Researcher: The target is a DUF1330 domain-containing protein from Sphingomonadales, and the site is a mostly helical surface. The binder is an antibody Fv.

Target: MTAYLIVTARIDDPDAFAAYVEAVQPLIAEHGGKLVGRGTPPVVLEGDWPWHTVGVLTFPSMEAAERFWHSPEYVEVKKLREGNSQFQVLLAQANA

Starting design: VH: QVQLQQSRAELARPGASVKMSCKASGYNSNKWGKQWVKQRPGQALEWIGYIVPGIGFTKNNQKFKDKATLTADKSSSTAYMQLSSLTSDDSAVYYCARGHSLKTYWGQGTTLTVSS VL: DIVLTQSPAILSVTPGDSVSLSCRASQSISDYLHWYQQRSHESPRLLITYESNLNSGIPSRFSGNGSGTDFTLNINSVETEDFGMYFCQQNGYYPYTFGGGTKLEIK

Predicted structure:
Amino acid sequence: MTAYLIVTARIDDPDAFAAYVEAVQPLIAEHGGKLVGRGTPPVVLEGDWPWHTVGVLTFPSMEAAERFWHSPEYVEVKKLREGNSQFQVLLAQANA
Amino acid sequence: QVQLQQSRAELARPGASVKMSCKASGYNSNKWGKQWVKQRPGQALEWIGYIVPGIGFTKNNQKFKDKATLTADKSSSTAYMQLSSLTSDDSAVYYCARGHSLKTYWGQGTTLTVSS
Amino acid sequence: DIVLTQSPAILSVTPGDSVSLSCRASQSISDYLHWYQQRSHESPRLLITYESNLNSGIPSRFSGNGSGTDFTLNINSVETEDFGMYFCQQNGYYPYTFGGGTKLEIK
């Protein structure tokens, strides 16, 4: 069952964030993850939405996404975005 | 201005080890990955691996796991690559490069010659 | 490892010609394909990221397209400074790999 990792973010330091993006990309791929699109600014259709960036990734399963998220490599790479961005991250399973 | 200055050309004997450097200026090198790439004359580039100095993260191409060791000195903004057990196949130009999500800055290359 | 096969190996053209260079991946790499130029005795220069995004400072005569396994670098109206080696690179999977290159030379 395809899993979705949904990221919303406010990027306070774009240069520091770019380093995170570069480092995390192959780790995502190693666990079968794929970026559905490049994080473009969202268009708000309803409500107040304070996040400047939305990213969507697919994984082949919830287990694959969780292995990525808890991997020692990701725990280390995640430090590159600490203190220079604000992230909200959801993991959800697609319907069959 | 972003610059990557690599160490001077090396001449080495088979079986020896060499340690090359890549010094960064014009940006915070501890936050950025540095990649290492090998190019033999007239041949395609080969990716050796990369290091993110500020968090101590490294990823090596399995082909080079026993050949190349990547390290960094955060205080001097310098990344290092040590090549061990040298053979003539290690004769090449070695590049370091800074990765940005859509940008790459390359050093000038370090030429290694391994001769019997 | 993902093999990137570039063709042709050598492309001889006259300035002003338009050309296309091919890069084929041994398995799908989505859009994680980048194009570099390397002139004699120089470090590589990034031209295109993610198959189609023109890198800052690169002339608009360069463009890229493709997806999955088949990718193309286009040079519209080749200029004299464009002669040299062109190679593709993937960074979607470890280890990162490079194509063997296409030499663009003056006819």

Modeller: Every structure and binding effect here is computed, not measured. Numbering is sequential along each chain; residues marked heavy or light are the binder's, and all others are the target's.

Researcher: Heavy Tyr50 rests against target Ala23, and heavy Phe57 against Glu73 and Val77. Is heavy Tyr50→Met + heavy Phe57→Val predicted to bind more strongly?

Modeller: No, it appears to bind far more weakly, with no reliable placement. Losing both rings probably removes useful packing.

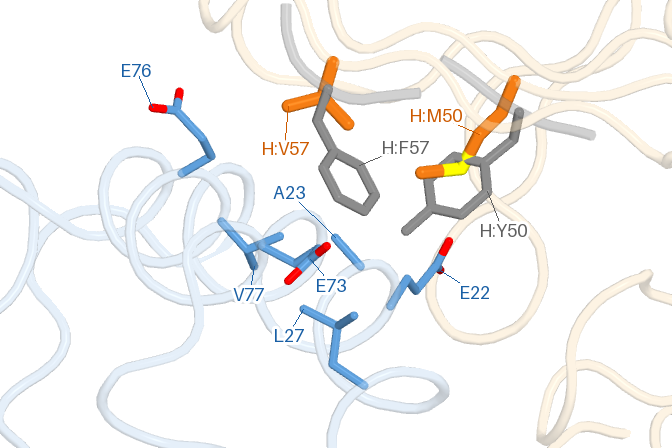
Heavy Tyr50→Met + heavy Phe57→Val, old side chains gray and new orange, near target Ala23, Glu73 and Val77 in blue. Throughout, dashed lines are the polar contacts of just the one model drawn; some don't hold up in repeat predictions, and the text doesn't count them.

Researcher: Light Tyr32 contacts Gln25; light Tyr94 contacts Pro26 and Glu30. Does light Tyr32→Trp + light Tyr94→Ser make a better binder?

Modeller: No, a poorer one is predicted. Its position is uncertain, and either substitution could be responsible.

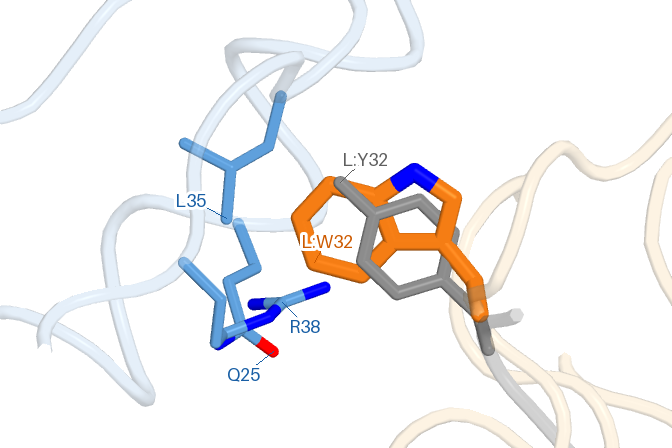
Light Tyr32→Trp near target Gln25 and Arg38.

Researcher: Heavy Ile55 lies against Glu76, Lys79 and Leu80; heavy Gly99 grazes Glu22, and light Asn91 grazes Gln25 and Pro26. True or false: heavy Ile55→Trp + heavy Gly99→Arg + light Asn91→Lys binds less well.

Modeller: True, much less well in the prediction. No dependable complex emerges; three larger side chains may crowd the interface.

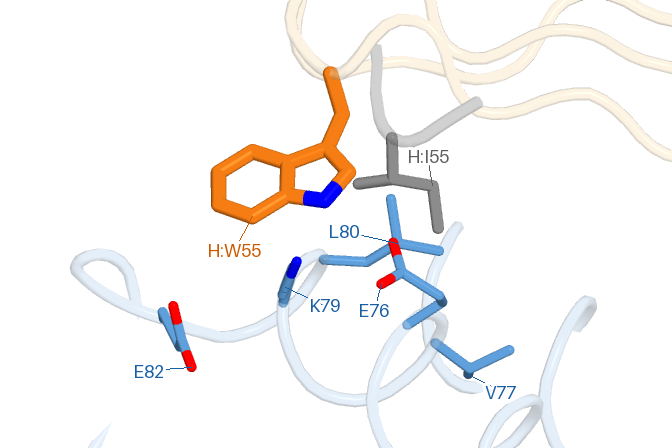
Heavy Ile55→Trp near target Glu76, Lys79 and Leu80.

Researcher: Does heavy Gly99→Pro alone, at that marginal Glu22 contact, gain or lose affinity?

Modeller: It gains predicted affinity and becomes the best design so far. Proline still only brushes Glu22, and heavy Trp32 loses Ala18, so contacts don't explain the gain. Proline might stiffen the loop.

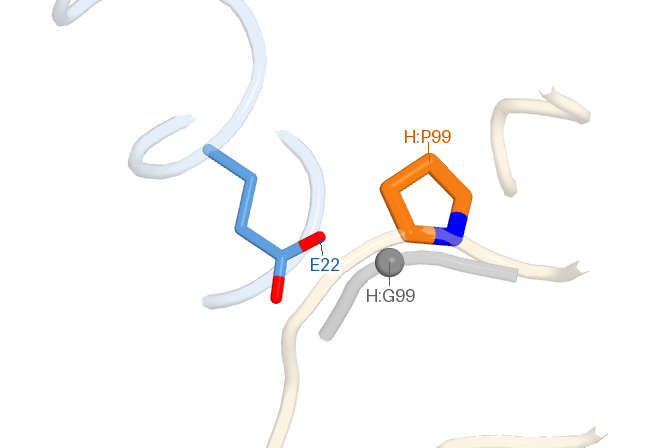
Heavy Gly99→Pro beside target Glu22.

Researcher: Heavy Ile55 now leans on Lys79 and Leu80. True or false: heavy Ile55→Leu would favor binding.

Modeller: False; it is predicted to disfavor binding strongly, leaving no trustworthy pose. Both side chains are hydrophobic and equal in size, so isoleucine's branching probably matters.

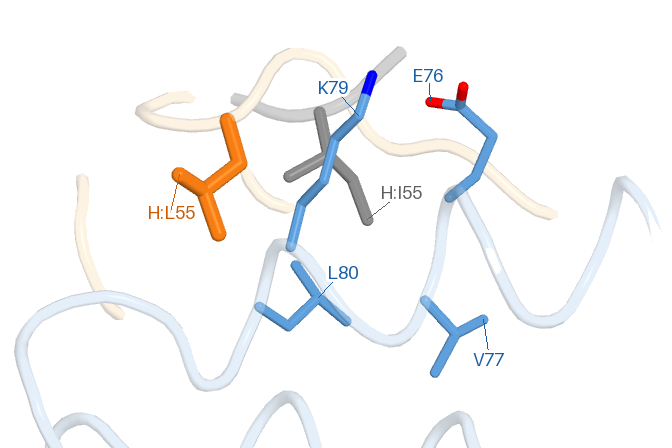
Heavy Ile55→Leu near target Lys79 and Leu80.

Researcher: Light Tyr32 hydrogen-bonds to Gln25 and Arg38; light Gly92 skims Gln25, Pro26 and Ala29. How does light Tyr32→Trp + light Gly92→Arg affect recognition?

Modeller: Predicted recognition suffers badly, and the docking is unclear. Added bulk, or positive charge near Arg38, could be responsible.

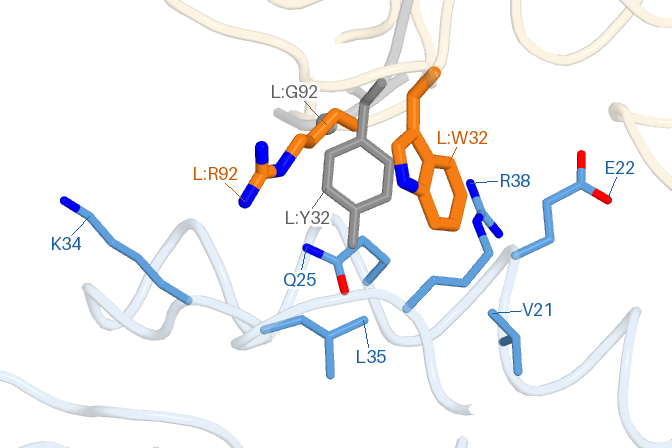
Light Tyr32→Trp + light Gly92→Arg near target Gln25 and Arg38.

Researcher: Heavy Ser101 makes a backbone hydrogen bond to Glu22. Is heavy Ser101→Ala predicted to bind more strongly?

Modeller: No, it appears comparable, so serine stays. Alanine adds contact with Ala18 and keeps the backbone bond, suggesting the hydroxyl is dispensable.

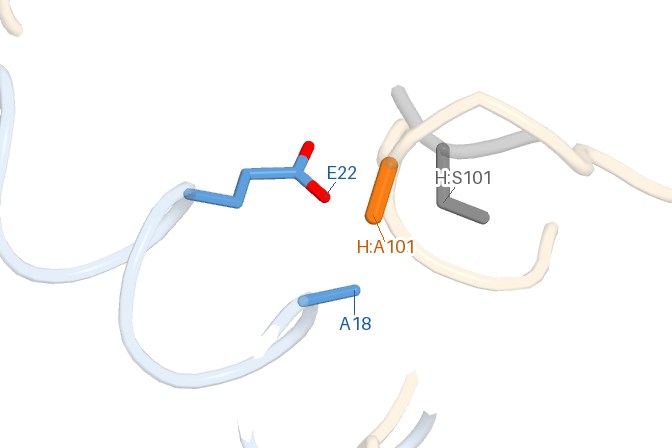
Heavy Ser101→Ala near target Ala18 and Glu22.

Researcher: Light Tyr32 bonds to Gln25 and Arg38; light Tyr94 bonds to Ala23's backbone and covers Pro26 and Leu27. Is light Tyr32→Arg + light Tyr94→Met a better binder?

Modeller: No, it is modelled as far poorer, without a settled orientation. Arginine may repel Arg38, and methionine lacks tyrosine's ring and hydroxyl.

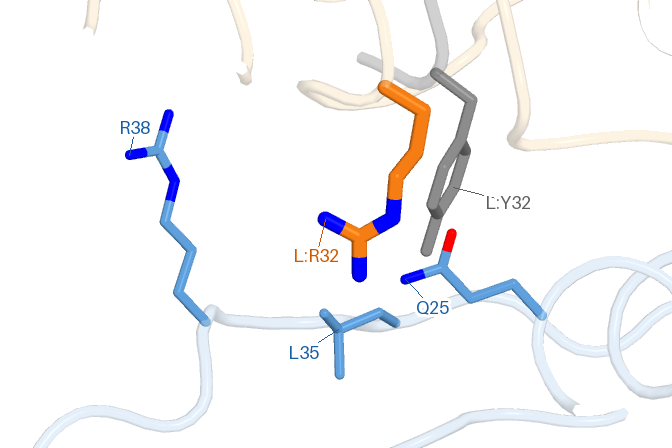
Light Tyr32→Arg near target Gln25 and Arg38.

Researcher: Heavy Pro99 scarcely reaches Glu22, and light Gly92 only skims Gln25, Pro26 and Ala29. True or false: heavy Pro99→Ser + light Gly92→Leu no longer binds as well.

Modeller: False; it is expected to bind about as well, and is not kept. Serine hydrogen-bonds to Glu22 and leucine meets Ala29, but light Tyr32 and light Tyr94 lose their bonds to Gln25 and Ala23. These effects may cancel.

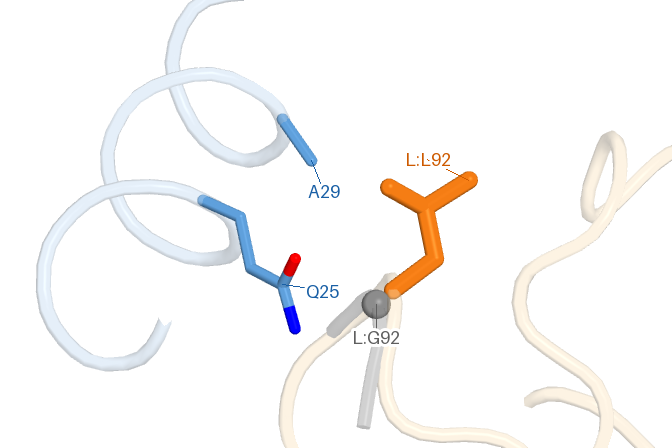
Light Gly92→Leu near target Gln25 and Ala29.

Researcher: Heavy Phe57 contacts Glu73 and Val77; heavy Lys59 forms salt bridges with Glu30 and Glu73. Does heavy Phe57→Tyr + heavy Lys59→Leu gain or lose affinity?

Modeller: It loses a great deal of predicted affinity and cannot be placed reliably. Removing the lysine's charge pairing is a plausible cause, though the added hydroxyl may contribute.

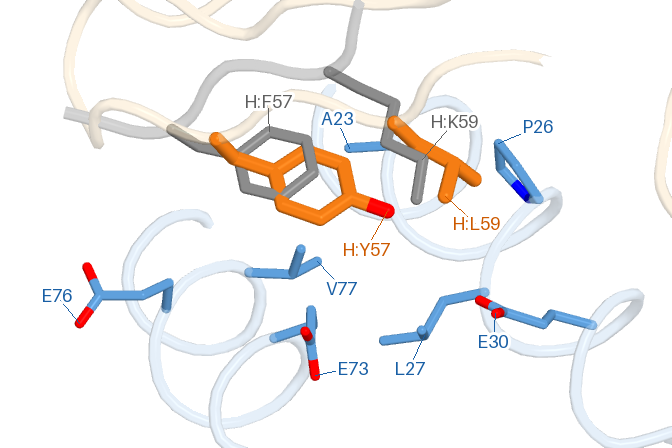
Heavy Phe57→Tyr + heavy Lys59→Leu near target Glu30, Glu73 and Val77.

Researcher: Heavy Phe57 sits against Glu73 and Val77, heavy Pro99 brushes Glu22, and light Tyr32 bonds to Gln25 and Arg38. True or false: heavy Phe57→Tyr + heavy Pro99→Ser + light Tyr32→Phe would favor binding.

Modeller: False; computed binding falls sharply, with no clear pose. Heavy Tyr57 is again a suspect, but light Phe32 also cannot make tyrosine's side-chain hydrogen bonds.

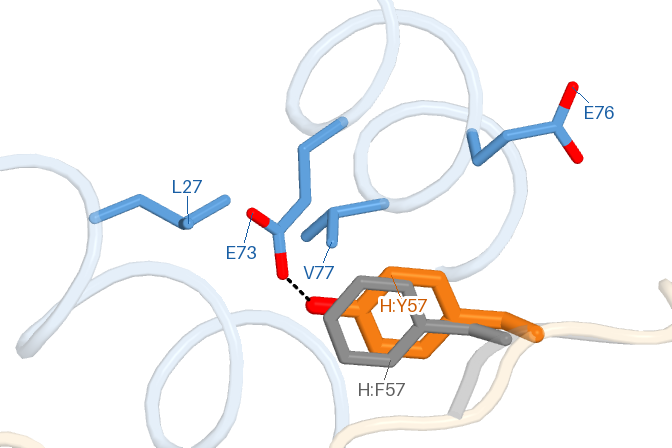
Heavy Phe57→Tyr near target Leu27, Glu73 and Val77.

Researcher: Heavy Gly56 has no lasting target contact, and light Gly92 only its faint ones. How does heavy Gly56→Asp + light Gly92→Leu affect recognition?

Modeller: Predicted recognition improves, and both carry forward. Aspartate lies against Glu76 and makes a backbone hydrogen bond to it despite their like charges. Leucine covers Gln25 and Ala29, and heavy Ile55 gains Glu76 and Val77. Fuller packing may explain this, but neither substitution is isolated.

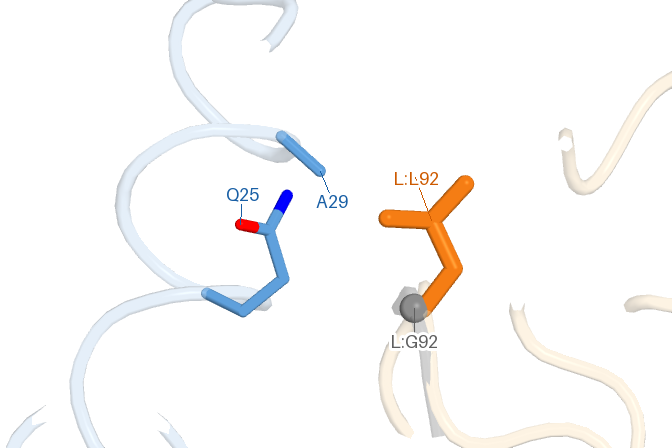
Light Gly92→Leu near target Gln25 and Ala29.

Researcher: Light Tyr32 touches and bonds to Gln25 and Arg38, light Asn91 grazes Glu22 and Pro26, and light Tyr94 covers Pro26. Is light Tyr32→Asn + light Asn91→Ser + light Tyr94→Phe predicted to bind more strongly?

Modeller: No, it appears comparable and is set aside. Asparagine retains the Gln25 bond, serine skims Pro26, and phenylalanine still covers it, which perhaps preserves enough.

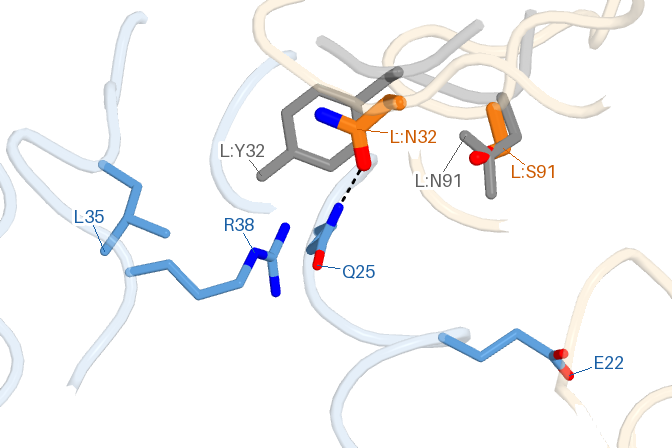
Light Tyr32→Asn + light Asn91→Ser near target Glu22, Gln25 and Arg38.

Researcher: Heavy Phe57 nestles against Leu27, Glu73 and Val77; heavy Ser101 contacts Glu22. Is heavy Phe57→Trp + heavy Ser101→Lys a better binder?

Modeller: No, a far poorer one is predicted. Tryptophan trades Leu27 and Glu73 for Glu76, heavy Ile55 loses Glu76 and Val77, and lysine meets Ala18 instead of Glu22. The larger ring may displace its neighbor, though lysine could share the blame.

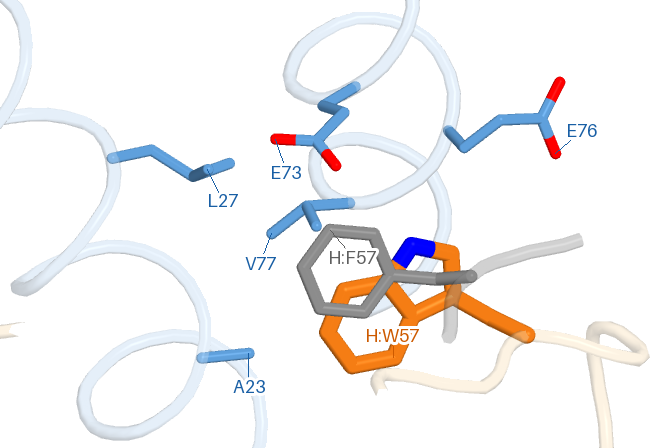
Heavy Phe57→Trp near target Leu27, Glu76 and Val77.

Researcher: Light Tyr32 still engages Gln25 and Arg38, light Asn91 grazes Glu22 and Pro26, and light Tyr96 rests on Pro26. True or false: light Tyr32→Asn + light Asn91→Ser + light Tyr96→Trp binds less well.

Modeller: False; it is predicted to bind better, and all three stay. Tryptophan spans Glu22 and Pro26, asparagine bonds to Gln25, and light Tyr94 regains its Ala23 bond. The first two substitutions appeared in a neutral variant, so the difference likely comes from adding tryptophan, retaining light Tyr94, or both.

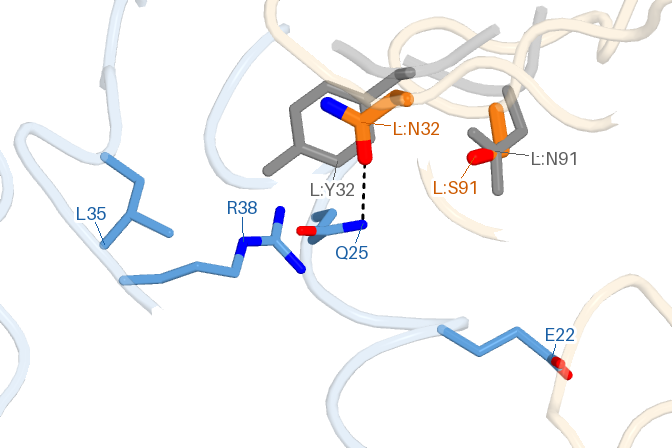
Light Tyr32→Asn + light Asn91→Ser near target Glu22, Gln25 and Arg38.

Researcher: Heavy Ser101 now hardly meets Glu22, and heavy Thr104 has no consistent target contact. Does heavy Ser101→Glu + heavy Thr104→Gly gain or lose affinity?

Modeller: It gains computed affinity and becomes the best design so far. Glutamate lies along Ala18 and Glu22, with a backbone bond to the latter, and heavy Arg98 gains a salt bridge to Glu22. Glycine stays off the target but might let the loop adjust; their contributions cannot be separated.

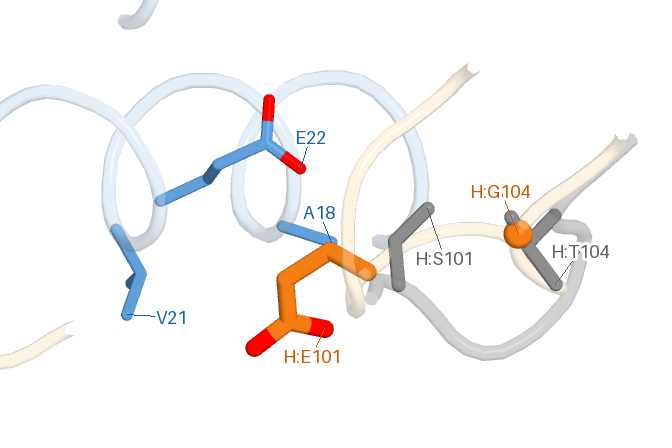
Heavy Ser101→Glu + heavy Thr104→Gly with target Ala18, Val21 and Glu22.

Researcher: Light Ser91 skims Pro26, light Tyr93 contacts Ala29, and light Trp96 spans Glu22 and Pro26. True or false: light Ser91→Thr + light Tyr93→Gly + light Trp96→Tyr would favor binding.

Modeller: False; it is predicted to disfavor binding and is dropped. Glycine gives up Ala29, tyrosine gives up Glu22, and threonine makes only glancing contact. Reduced packing is the likely cost.

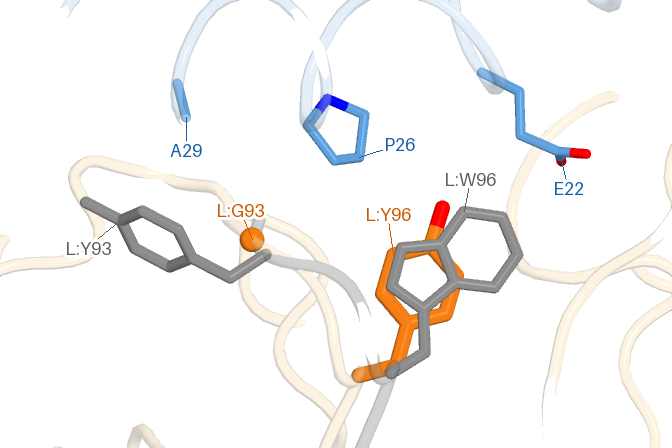
Light Tyr93→Gly + light Trp96→Tyr near target Glu22, Pro26 and Ala29.

Researcher: Which design is best overall?

Modeller: The one with heavy Gly56→Asp + Gly99→Pro + Ser101→Glu + Thr104→Gly and light Tyr32→Asn + Asn91→Ser + Gly92→Leu + Tyr96→Trp. It is predicted to bind far better than the start, with a confidently modelled interface.

Final design: VH: QVQLQQSRAELARPGASVKMSCKASGYNSNKWGKQWVKQRPGQALEWIGYIVPGIDFTKNNQKFKDKATLTADKSSSTAYMQLSSLTSDDSAVYYCARPHELKGYWGQGTTLTVSS VL: DIVLTQSPAILSVTPGDSVSLSCRASQSISDNLHWYQQRSHESPRLLITYESNLNSGIPSRFSGNGSGTDFTLNINSVETEDFGMYFCQQSLYYPWTFGGGTKLEIK

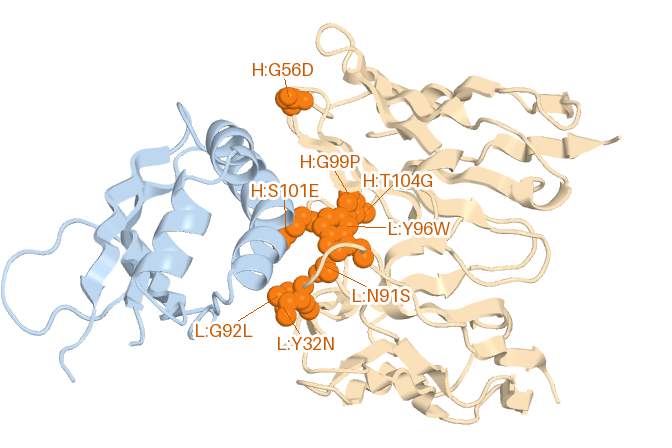
The final complex, target pale blue and binder pale orange, with substituted side chains as orange spheres.

Researcher: What does this target want from a binder?

Modeller: The predictions favor closely fitted hydrophobic side chains, heavy Ile55 against Leu80 and heavy Phe57 against Leu27 and Val77, with positive heavy Lys59 beside Glu73. Around Glu22, they favor a hydrogen bond from heavy Tyr50, a salt bridge from heavy Arg98, proline at heavy 99 and a backbone bond at heavy 101.

Pro26 and Ala29 suit broad packing from light Leu92, Tyr93, Tyr94 and Trp96, while target Gln25 and Arg38 suit polar partners such as light Asp31, Asn32 and Tyr50.

The predictions argue most directly against leucine at heavy 55. Combined substitutions also caution against replacing heavy Phe57 or Lys59, putting tryptophan or arginine at light 32, and stripping the rings around Pro26 and Ala29.